Side-chain replacements in an antibody Fv modelled against ParE

A tryptophan on a strand, with an arginine close by and several acidic residues beyond, marked the site examined on plasmid stabilization protein ParE from Alphaproteobacteria. All structures and binding effects described here were predicted by computation, and none was measured.

Target sequence: MNVGGFRLSAPAEAELDRILDWSEEQFHAVGRMRYAALLVQAMQDLADDPQREGVGWVRPVKHPVGVYHAWHSRDHVPDPAERVHDPRHAVVFRIAEDGVADILGFVHDHMLRGRALRRIVRGNPFAPH

Starting Fv: VH: QVQLQESGPGLVKPSETLSLTCTVSGFPVNSFYLHWVRQAPGKGLEWLGVISRGGNTKYNTPFTSRLTISVDTSKNQFSLKLSSVTAADTAVYYCARMGQGFFDHWGQGTLVTVSS VL: EIVLTQSPDFQSVTPKEKVTITCRASQSPDEQLHWYQQKPDQSPKLLIKHFIDLHSGIPSRFSGSGSGTDFTLTINSLEAEDAATYYCQQSKLTPDTFGQGTKLEIK

This is the structural model for those sequences.
Amino acid sequence: MNVGGFRLSAPAEAELDRILDWSEEQFHAVGRMRYAALLVQAMQDLADDPQREGVGWVRPVKHPVGVYHAWHSRDHVPDPAERVHDPRHAVVFRIAEDGVADILGFVHDHMLRGRALRRIVRGNPFAPH
Amino acid sequence: QVQLQESGPGLVKPSETLSLTCTVSGFPVNSFYLHWVRQAPGKGLEWLGVISRGGNTKYNTPFTSRLTISVDTSKNQFSLKLSSVTAADTAVYYCARMGQGFFDHWGQGTLVTVSS
Amino acid sequence: EIVLTQSPDFQSVTPKEKVTITCRASQSPDEQLHWYQQKPDQSPKLLIKHFIDLHSGIPSRFSGSGSGTDFTLTINSLEAEDAATYYCQQSKLTPDTFGQGTKLEIK
């Protein structure tokens, strides 16, 4: 059995729900489903290879976190008809001591600034300290 | 207690296949990125390749045609095979576990000599 | 591929001196730069992770600094057991790469 993968923090789960609810309002149930598939694929791609193209590392508070724009996983969705062509979100993550990818949150690419990243990391249950 | 230990023949003839096994303990072999690194006598460290938690492999460019890394979850081991060896493949071979990009645990290393 | 170039290749040093070793990357590794100590006939030992974070159990005389493409390992007040070869390593891009090493010897 393959053991590995990713875990969402409670704040990350809440943000994912908000992103998907927004996608459904803008693009209906099909759009929600496609965006969910992309974001899950992006998180799985990070769990498989945190050194993959598109991963950047920053230190918004004390410890480094990875930032990965979901755009880099857009062609990893097998059916071209189910792909999202202009995704707008990055995944914020770190690799836990047990090897699992801990997802701290998601940030819209217009909000990829130190303030937004600090807000995601501070008090996050997966952040060290 | 995290431990990695290389094992395999110390002498391999040219043109044959070098085969090594890394036995890991303190963690499941399929829960971390696991790497092979080698060091020719008196030389620096050379990265060979990695096997991911999902079993996917990536190899350093000079080795893509000759190197195979595999995992055996039932024995908690991962392995290296390097085909068609020459004297240039004489080195100490290390297995290592990757943390957040750094290698936090290394095996003790095993010398493999390629000689007739 | 990110090439790491260390300087100097070799340094002969006196105990209690401050020692600096540099590592220059061909492109930025996004702070994914790490330092190792290797003594003869031993495996490498992690010293510094993410260019500045001291690994658990490493003496505080070791420190890291840098920015962009230029990184420095510093040993404040060298001790005899610090005679070793030191390597930098980057993990921003596959393949992972190491610097060529810097050998410190005690006078």

Binder residues carry the prefix H: or L: for the heavy or light chain, and unprefixed residues belong to the target. Numbering is sequential along each chain. In the starting model, the light chain lay against Trp57 and Arg59, while the heavy chain met Ala47 to Gln51 and Ile95 to Gly99. Each round was compared with the working design, meaning the best design so far.

Round 1 changed L:Phe51 to Tyr and L:Asp53 to Ser in CDR-L2. The phenylalanine had grazed Arg59, and the aspartate had formed a salt bridge with it. The variant was predicted to bind far worse and was set aside. No reliable pose emerged. Loss of the charge pair was a plausible cause, although the two replacements were not tested separately.

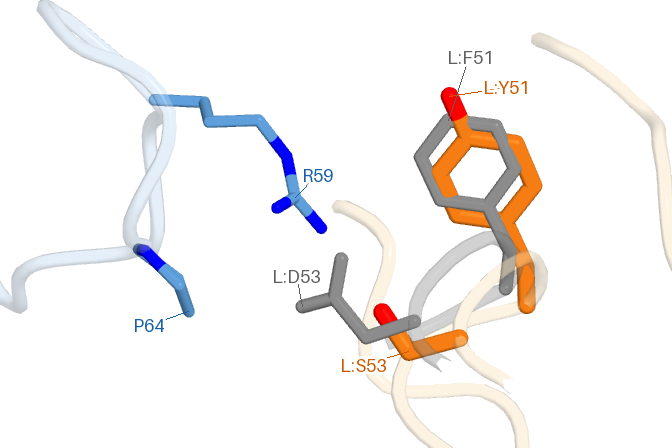
L:Asp53 to Ser and L:Phe51 to Tyr near Arg59 and Pro64, with old side chains in gray, new ones in orange and target residues in blue. In every panel, a dashed line is a polar contact in that particular model; only those that persist from model to model count as bonds in the text.

Round 2 changed L:Asp96, a CDR-L3 residue hydrogen-bonded to Gln51, to Glu. Carrying this replacement, the binder formed a far weaker predicted interaction than the working design. It could not be placed with confidence. Since the charge was unchanged, the longer side chain may have pushed the carboxylate into a space unable to accommodate it.

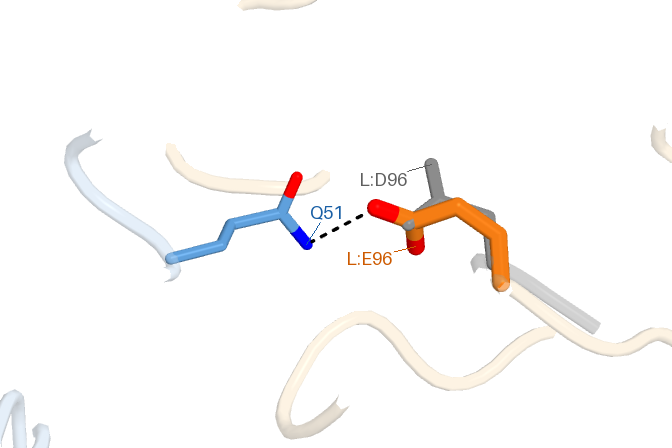
L:Asp96 to Glu, shown with target Gln51.

Round 3 changed H:Phe32 to Arg in CDR-H1, where the ring had rested against Glu97, Asp98 and Gly99. The replacement appeared favorable to predicted binding and entered the working design. The arginine hydrogen-bonded to the backbone of Glu97 and Asp98 and lay against Asp98. Elsewhere, H:Asn56 gained a bond to Asp48, while H:Tyr33 lost its bonds to the Asp48 and Asp49 backbone. A flexible, positive donor probably suited this acidic loop better than a nonpolar ring.

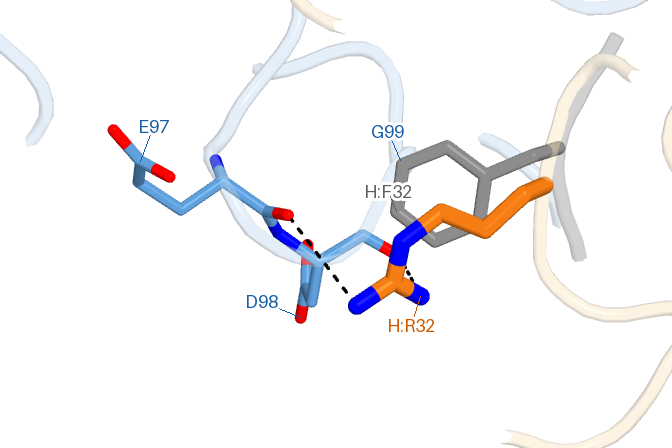
H:Phe32 to Arg beside target Glu97, Asp98 and Gly99.

Round 4 changed L:Ser91 to His in CDR-L3, where the serine had only brushed Gln51. Binding of this variant was computed to be far weaker than that of the working design. The histidine nevertheless pressed against Gln51 and hydrogen-bonded to it, while H:Arg32 lost its bond to Asp98 and H:Asn56 its bond to Asp48. The bulkier ring may have gained local contacts at the heavy chain's expense.

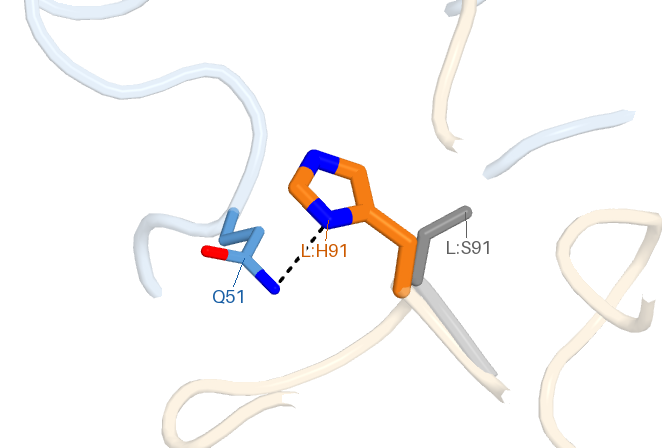
L:Ser91 to His beside target Gln51.

Round 5 combined H:Ser52 to Pro and H:Gly54 to Thr in CDR-H2 with H:Met98 to Arg in CDR-H3. The serine had lightly touched Asp48 and the methionine Gln51, whereas the glycine had no persistent contact. The prediction was for far worse binding. No dependable pose was available to explain it. Proline and branched threonine could have strained the loop, or arginine could have fitted poorly near Gln51.

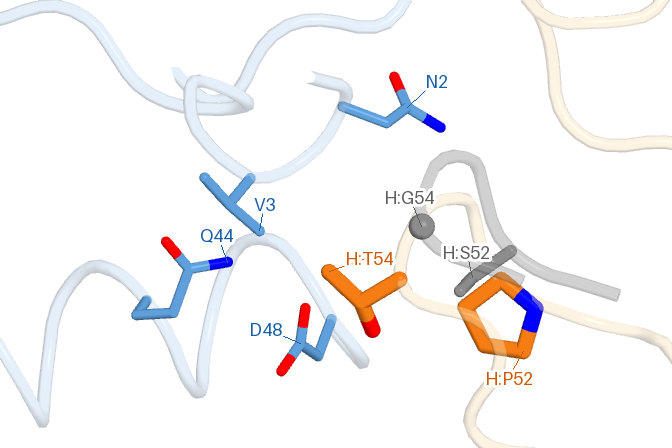
H:Gly54 to Thr and H:Ser52 to Pro, laid onto the earlier pose near target Asn2, Gln44 and Asp48.

Round 6 changed H:Arg53 to Tyr in CDR-H2 and H:Gln100 to Arg in CDR-H3. H:Arg53 had bonded to the Gly99 backbone and lain against Gly99 and Val100, and H:Gln100 had bonded to the Ile95 backbone. With both replacements, the modelled interaction was far weaker than that of the working design. The pose was uncertain. Bonds to a backbone demand precise reach, which either new side chain may have lacked.

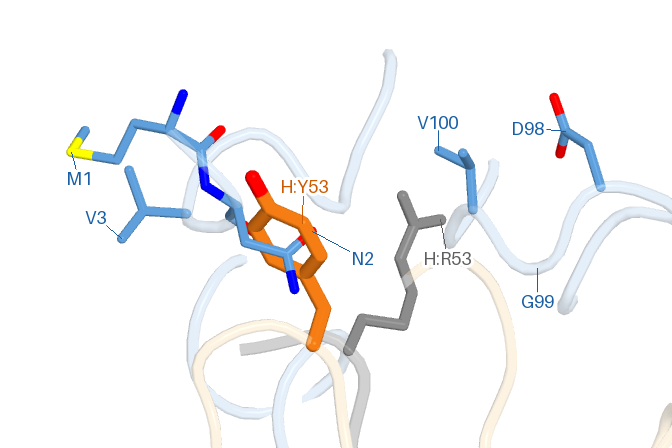
H:Arg53 to Tyr, laid onto the earlier pose near target Asp98, Gly99 and Val100.

Round 7 changed H:Tyr33 to His in CDR-H1, H:Gly54 to Ser and L:Asp96 to Leu. The tyrosine had bonded to the Ala47 backbone and rested on Pro50, the glycine had no steady partner, and the aspartate had bonded to Gln51. Together the replacements seemed favorable to predicted binding, and all were carried forward. H:His33 kept the Ala47 bond, while L:Leu96 scarcely reached Gln51. H:Ser54 and the unchanged H:Ser52 now hydrogen-bonded to Asp48. Small donors gathered around that carboxylate offered a likely explanation, though no replacement was isolated.

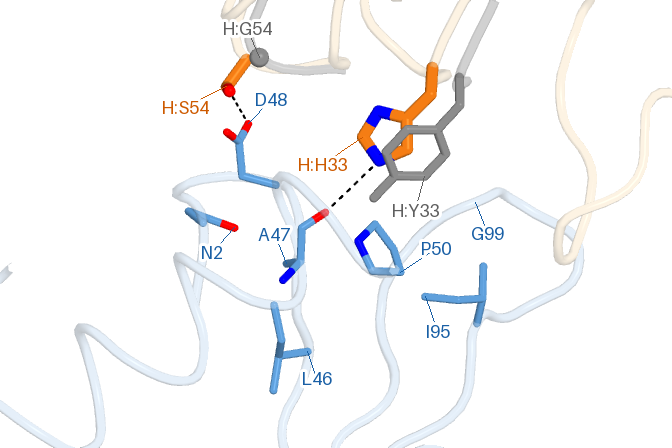
H:Tyr33 to His and H:Gly54 to Ser near target Ala47, Asp48 and Pro50.

Round 8 changed H:Ser52 to Asn, L:Asp30 to Thr in CDR-L1 and L:Leu93 to Gln in CDR-L3. The serine had bonded to Asp48, the aspartate had lain against Trp57 and bonded to its backbone, and the leucine had grazed Gln51. This variant's computed binding was weaker than that of the working design. The new light-chain residues kept the old contacts, but H:Asn52 bonded to the backbone of Asp48, and H:Asn56 lost contact with that residue. A disturbed network around Asp48 may have been responsible.

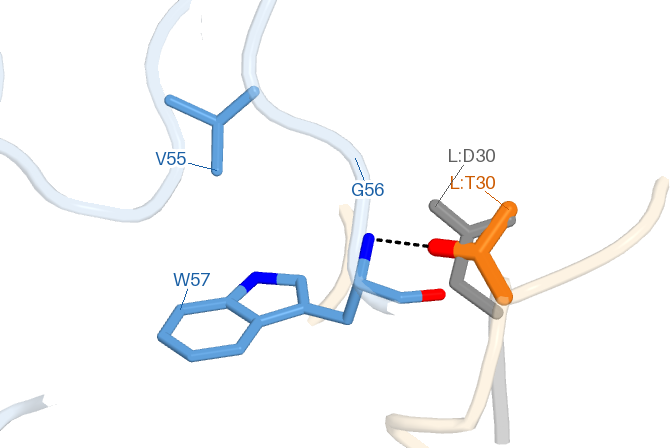
L:Asp30 to Thr beside target Val55, Gly56 and Trp57.

Round 9 changed H:Ser52 to Glu and L:Leu93 to Arg, again involving the bond to Asp48 and the glancing contact with Gln51. The variant was predicted to bind far worse. It yielded no trustworthy pose. Repulsion between the new glutamate and Asp48 or Asp49 was a reasonable inference, but a contribution from the arginine could not be excluded.

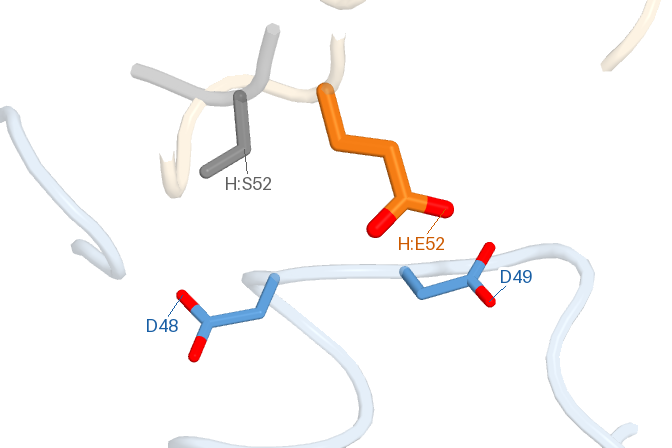
H:Ser52 to Glu near target Asp48 and Asp49.

Round 10 changed H:Arg32 to Ser and L:Phe51 to Met. The arginine had bonded to the backbone of Glu97 and Asp98, and the phenylalanine had skimmed Arg59. Carrying this pair, the binder roughly matched the working design in predicted binding, and the pair was not adopted. Neither new residue held a steady contact, although L:Ile52 settled against Arg59. The arginine's bonds may thus have been dispensable, with round 3 partly reflecting removal of the ring, or the light-chain replacement may have offset their loss.

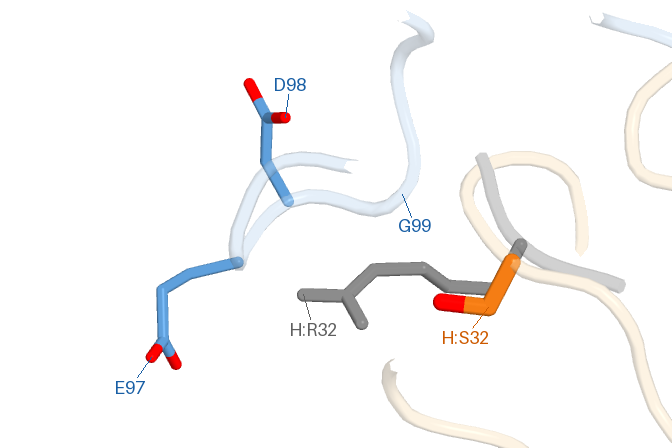
H:Arg32 to Ser beside target Glu97, Asp98 and Gly99.

Round 11 changed H:Ser31 to Thr in CDR-H1 and L:Asp30 to Arg. The serine had made slight contact with Asp98, while the aspartate had engaged Trp57 and its backbone. The pair appeared highly unfavorable to predicted binding. No pose could be assigned reliably. Reversing a charge beside the strand leading to Arg59 might have disrupted the Trp57 contact, but this round alone could not apportion the effect.

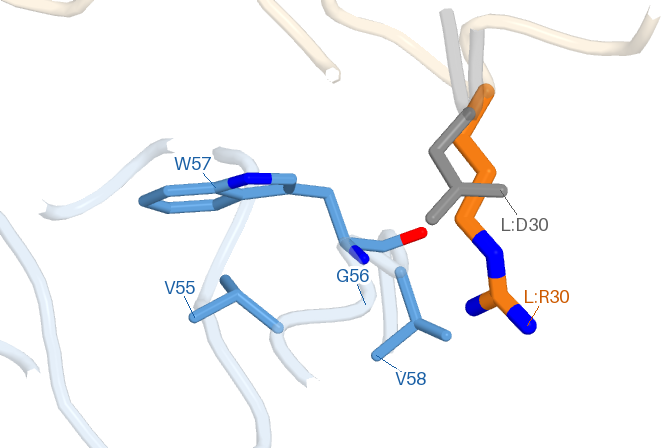
L:Asp30 to Arg, laid onto the earlier pose near target Val55, Gly56, Trp57 and Val58.

Round 12 changed L:Phe51 to Lys and L:Leu93 to Lys. The old residues had made only marginal contact with Arg59 and Gln51, respectively. Binding of this variant was computed to be far stronger, and it became the working design. L:Lys51 had no steady partner and L:Lys93 only brushed Gln51, so direct contacts did not explain the gain. Elsewhere, H:Gln100 and L:Glu31 closed onto Trp57, and H:His33 onto Asp48. Exchanging peripheral hydrophobic groups for charged ones may have helped the loops settle.

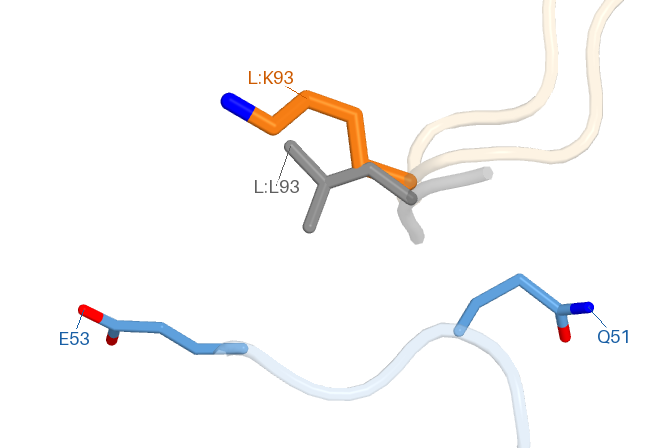
L:Leu93 to Lys near target Gln51 and Glu53.

Round 13 changed L:Glu31 to Tyr in CDR-L1. The glutamate had formed a salt bridge with Arg59 and also lain against Trp57, Val58 and Pro64. Here the prediction was for far worse binding. The binder took a different pose, with the tyrosine against Leu8, Glu13 and Leu16. This suggested that the glutamate had helped fix the binder's orientation, a role that a neutral ring could not fill.

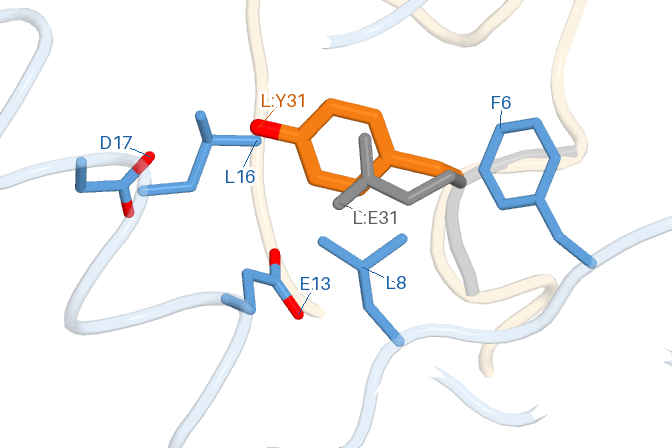
L:Glu31 to Tyr, with the old binder laid onto the new pose near target Leu8, Glu13 and Leu16.

Round 14 changed H:Ser31 to Asn, H:Arg53 to Ile and H:Ser54 to Asp. H:Ser31 had grazed Asp98 and Gly99, H:Arg53 had bonded to the Gly99 backbone and rested on Val100, and H:Ser54 had bonded to Asp48. With these replacements, the expected interaction was far weaker than that of the working design. No convincing pose resulted. Isoleucine has no side-chain donor, and aspartate would tend to repel Asp48, so either could have contributed.

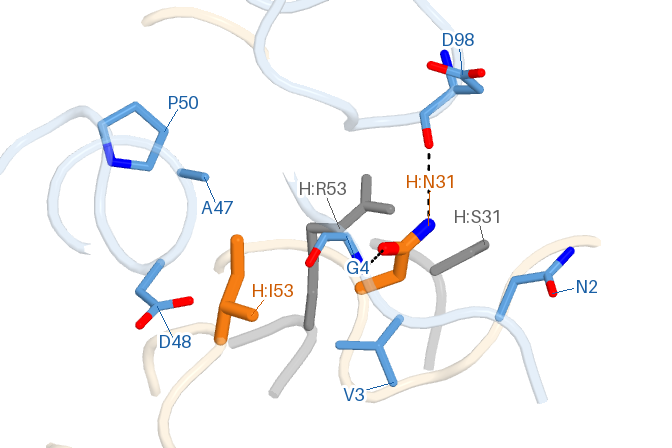
H:Arg53 to Ile and H:Ser31 to Asn near target Ala47, Asp48 and Asp98.

Round 15 changed H:His33 to Phe, L:Gln32 to Met in CDR-L1 and L:Ser91 to Gly. The histidine had bonded to the Ala47 backbone and touched Asp48 and Pro50, the glutamine had rested on Trp57, and the serine's backbone had bonded to Gln51. The set seemed inconsequential for predicted binding and was not retained. The Ala47 bond disappeared, but the other contacts persisted, probably because they relied on shape or main-chain atoms.

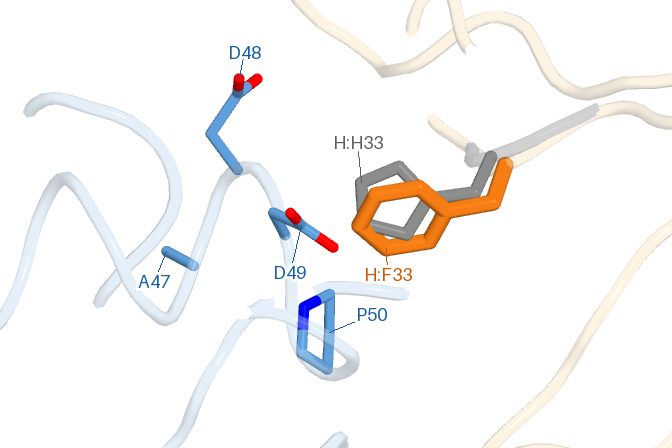
H:His33 to Phe beside target Ala47, Asp48, Asp49 and Pro50.

Round 16 changed L:Leu96, which scarcely reached Gln51, back to Asp. This variant's computed binding was on par with that of the working design, so leucine stayed. The aspartate restored the hydrogen bond to Gln51, perhaps only repaying the cost of removing water from its charge. By inference, the gain in round 7 had come mainly from the heavy-chain pair.

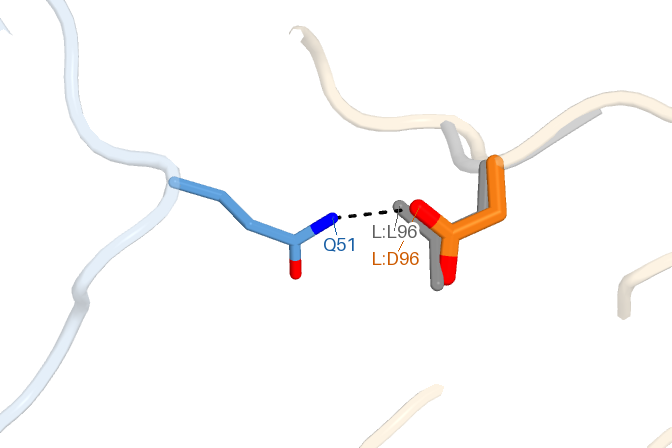
L:Leu96 to Asp beside target Gln51.

Round 17 changed only H:Ser31, lightly in contact with Asp98 and Gly99, to Thr. The variant was predicted to bind about as well as the working design and was not adopted. Threonine made the same faint contacts. Its tolerance here pointed to L:Asp30 to Arg as the likelier cause of the loss in round 11, although the background had since changed.

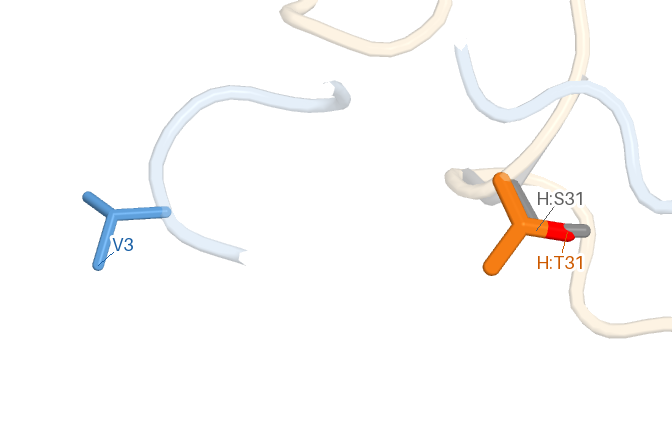
H:Ser31 to Thr near target Val3.

The best design overall was that of round 12, which had a confidently modelled interface and was predicted to bind far better than the start. It carried H:Arg32, H:His33, H:Ser54, L:Lys51, L:Lys93 and L:Leu96.

Final Fv: VH: QVQLQESGPGLVKPSETLSLTCTVSGFPVNSRHLHWVRQAPGKGLEWLGVISRSGNTKYNTPFTSRLTISVDTSKNQFSLKLSSVTAADTAVYYCARMGQGFFDHWGQGTLVTVSS VL: EIVLTQSPDFQSVTPKEKVTITCRASQSPDEQLHWYQQKPDQSPKLLIKHKIDLHSGIPSRFSGSGSGTDFTLTINSLEAEDAATYYCQQSKKTPLTFGQGTKLEIK

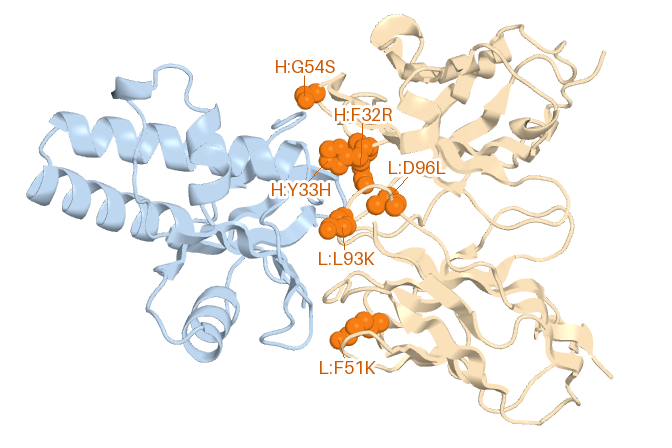
The final complex, with the target in pale blue, the binder in pale orange and side chains that differ from the start as orange spheres.

Taken together, the predictions favored an acidic light-chain surface along Trp57 and Arg59, with L:Glu31 and L:Asp53 pairing with the arginine and L:Asp30 lying against the tryptophan. Of these, only L:Glu31 was tested alone. On the heavy chain they favored small neutral donors around Asp48, namely H:Ser52, H:Ser54 and H:Asn56, with H:Lys58 pairing with Asp49. The long donors H:Arg53 and H:Gln100 reached the backbone of Gly99 and Ile95. Arginine was preferred to phenylalanine at H:32, although serine was tolerated in combination, and either histidine or phenylalanine at H:33 covered Pro50. At the periphery, the lysines at L:51 and L:93 were favored as a pair.

The predictions disfavored histidine in place of a small residue at L:91, glutamate at L:96 and tyrosine at L:31. With less certainty, because the replacements came in groups, they also argued against acids facing Asp48, the loss of other acids near Trp57 and Arg59, and the replacement of H:Arg53.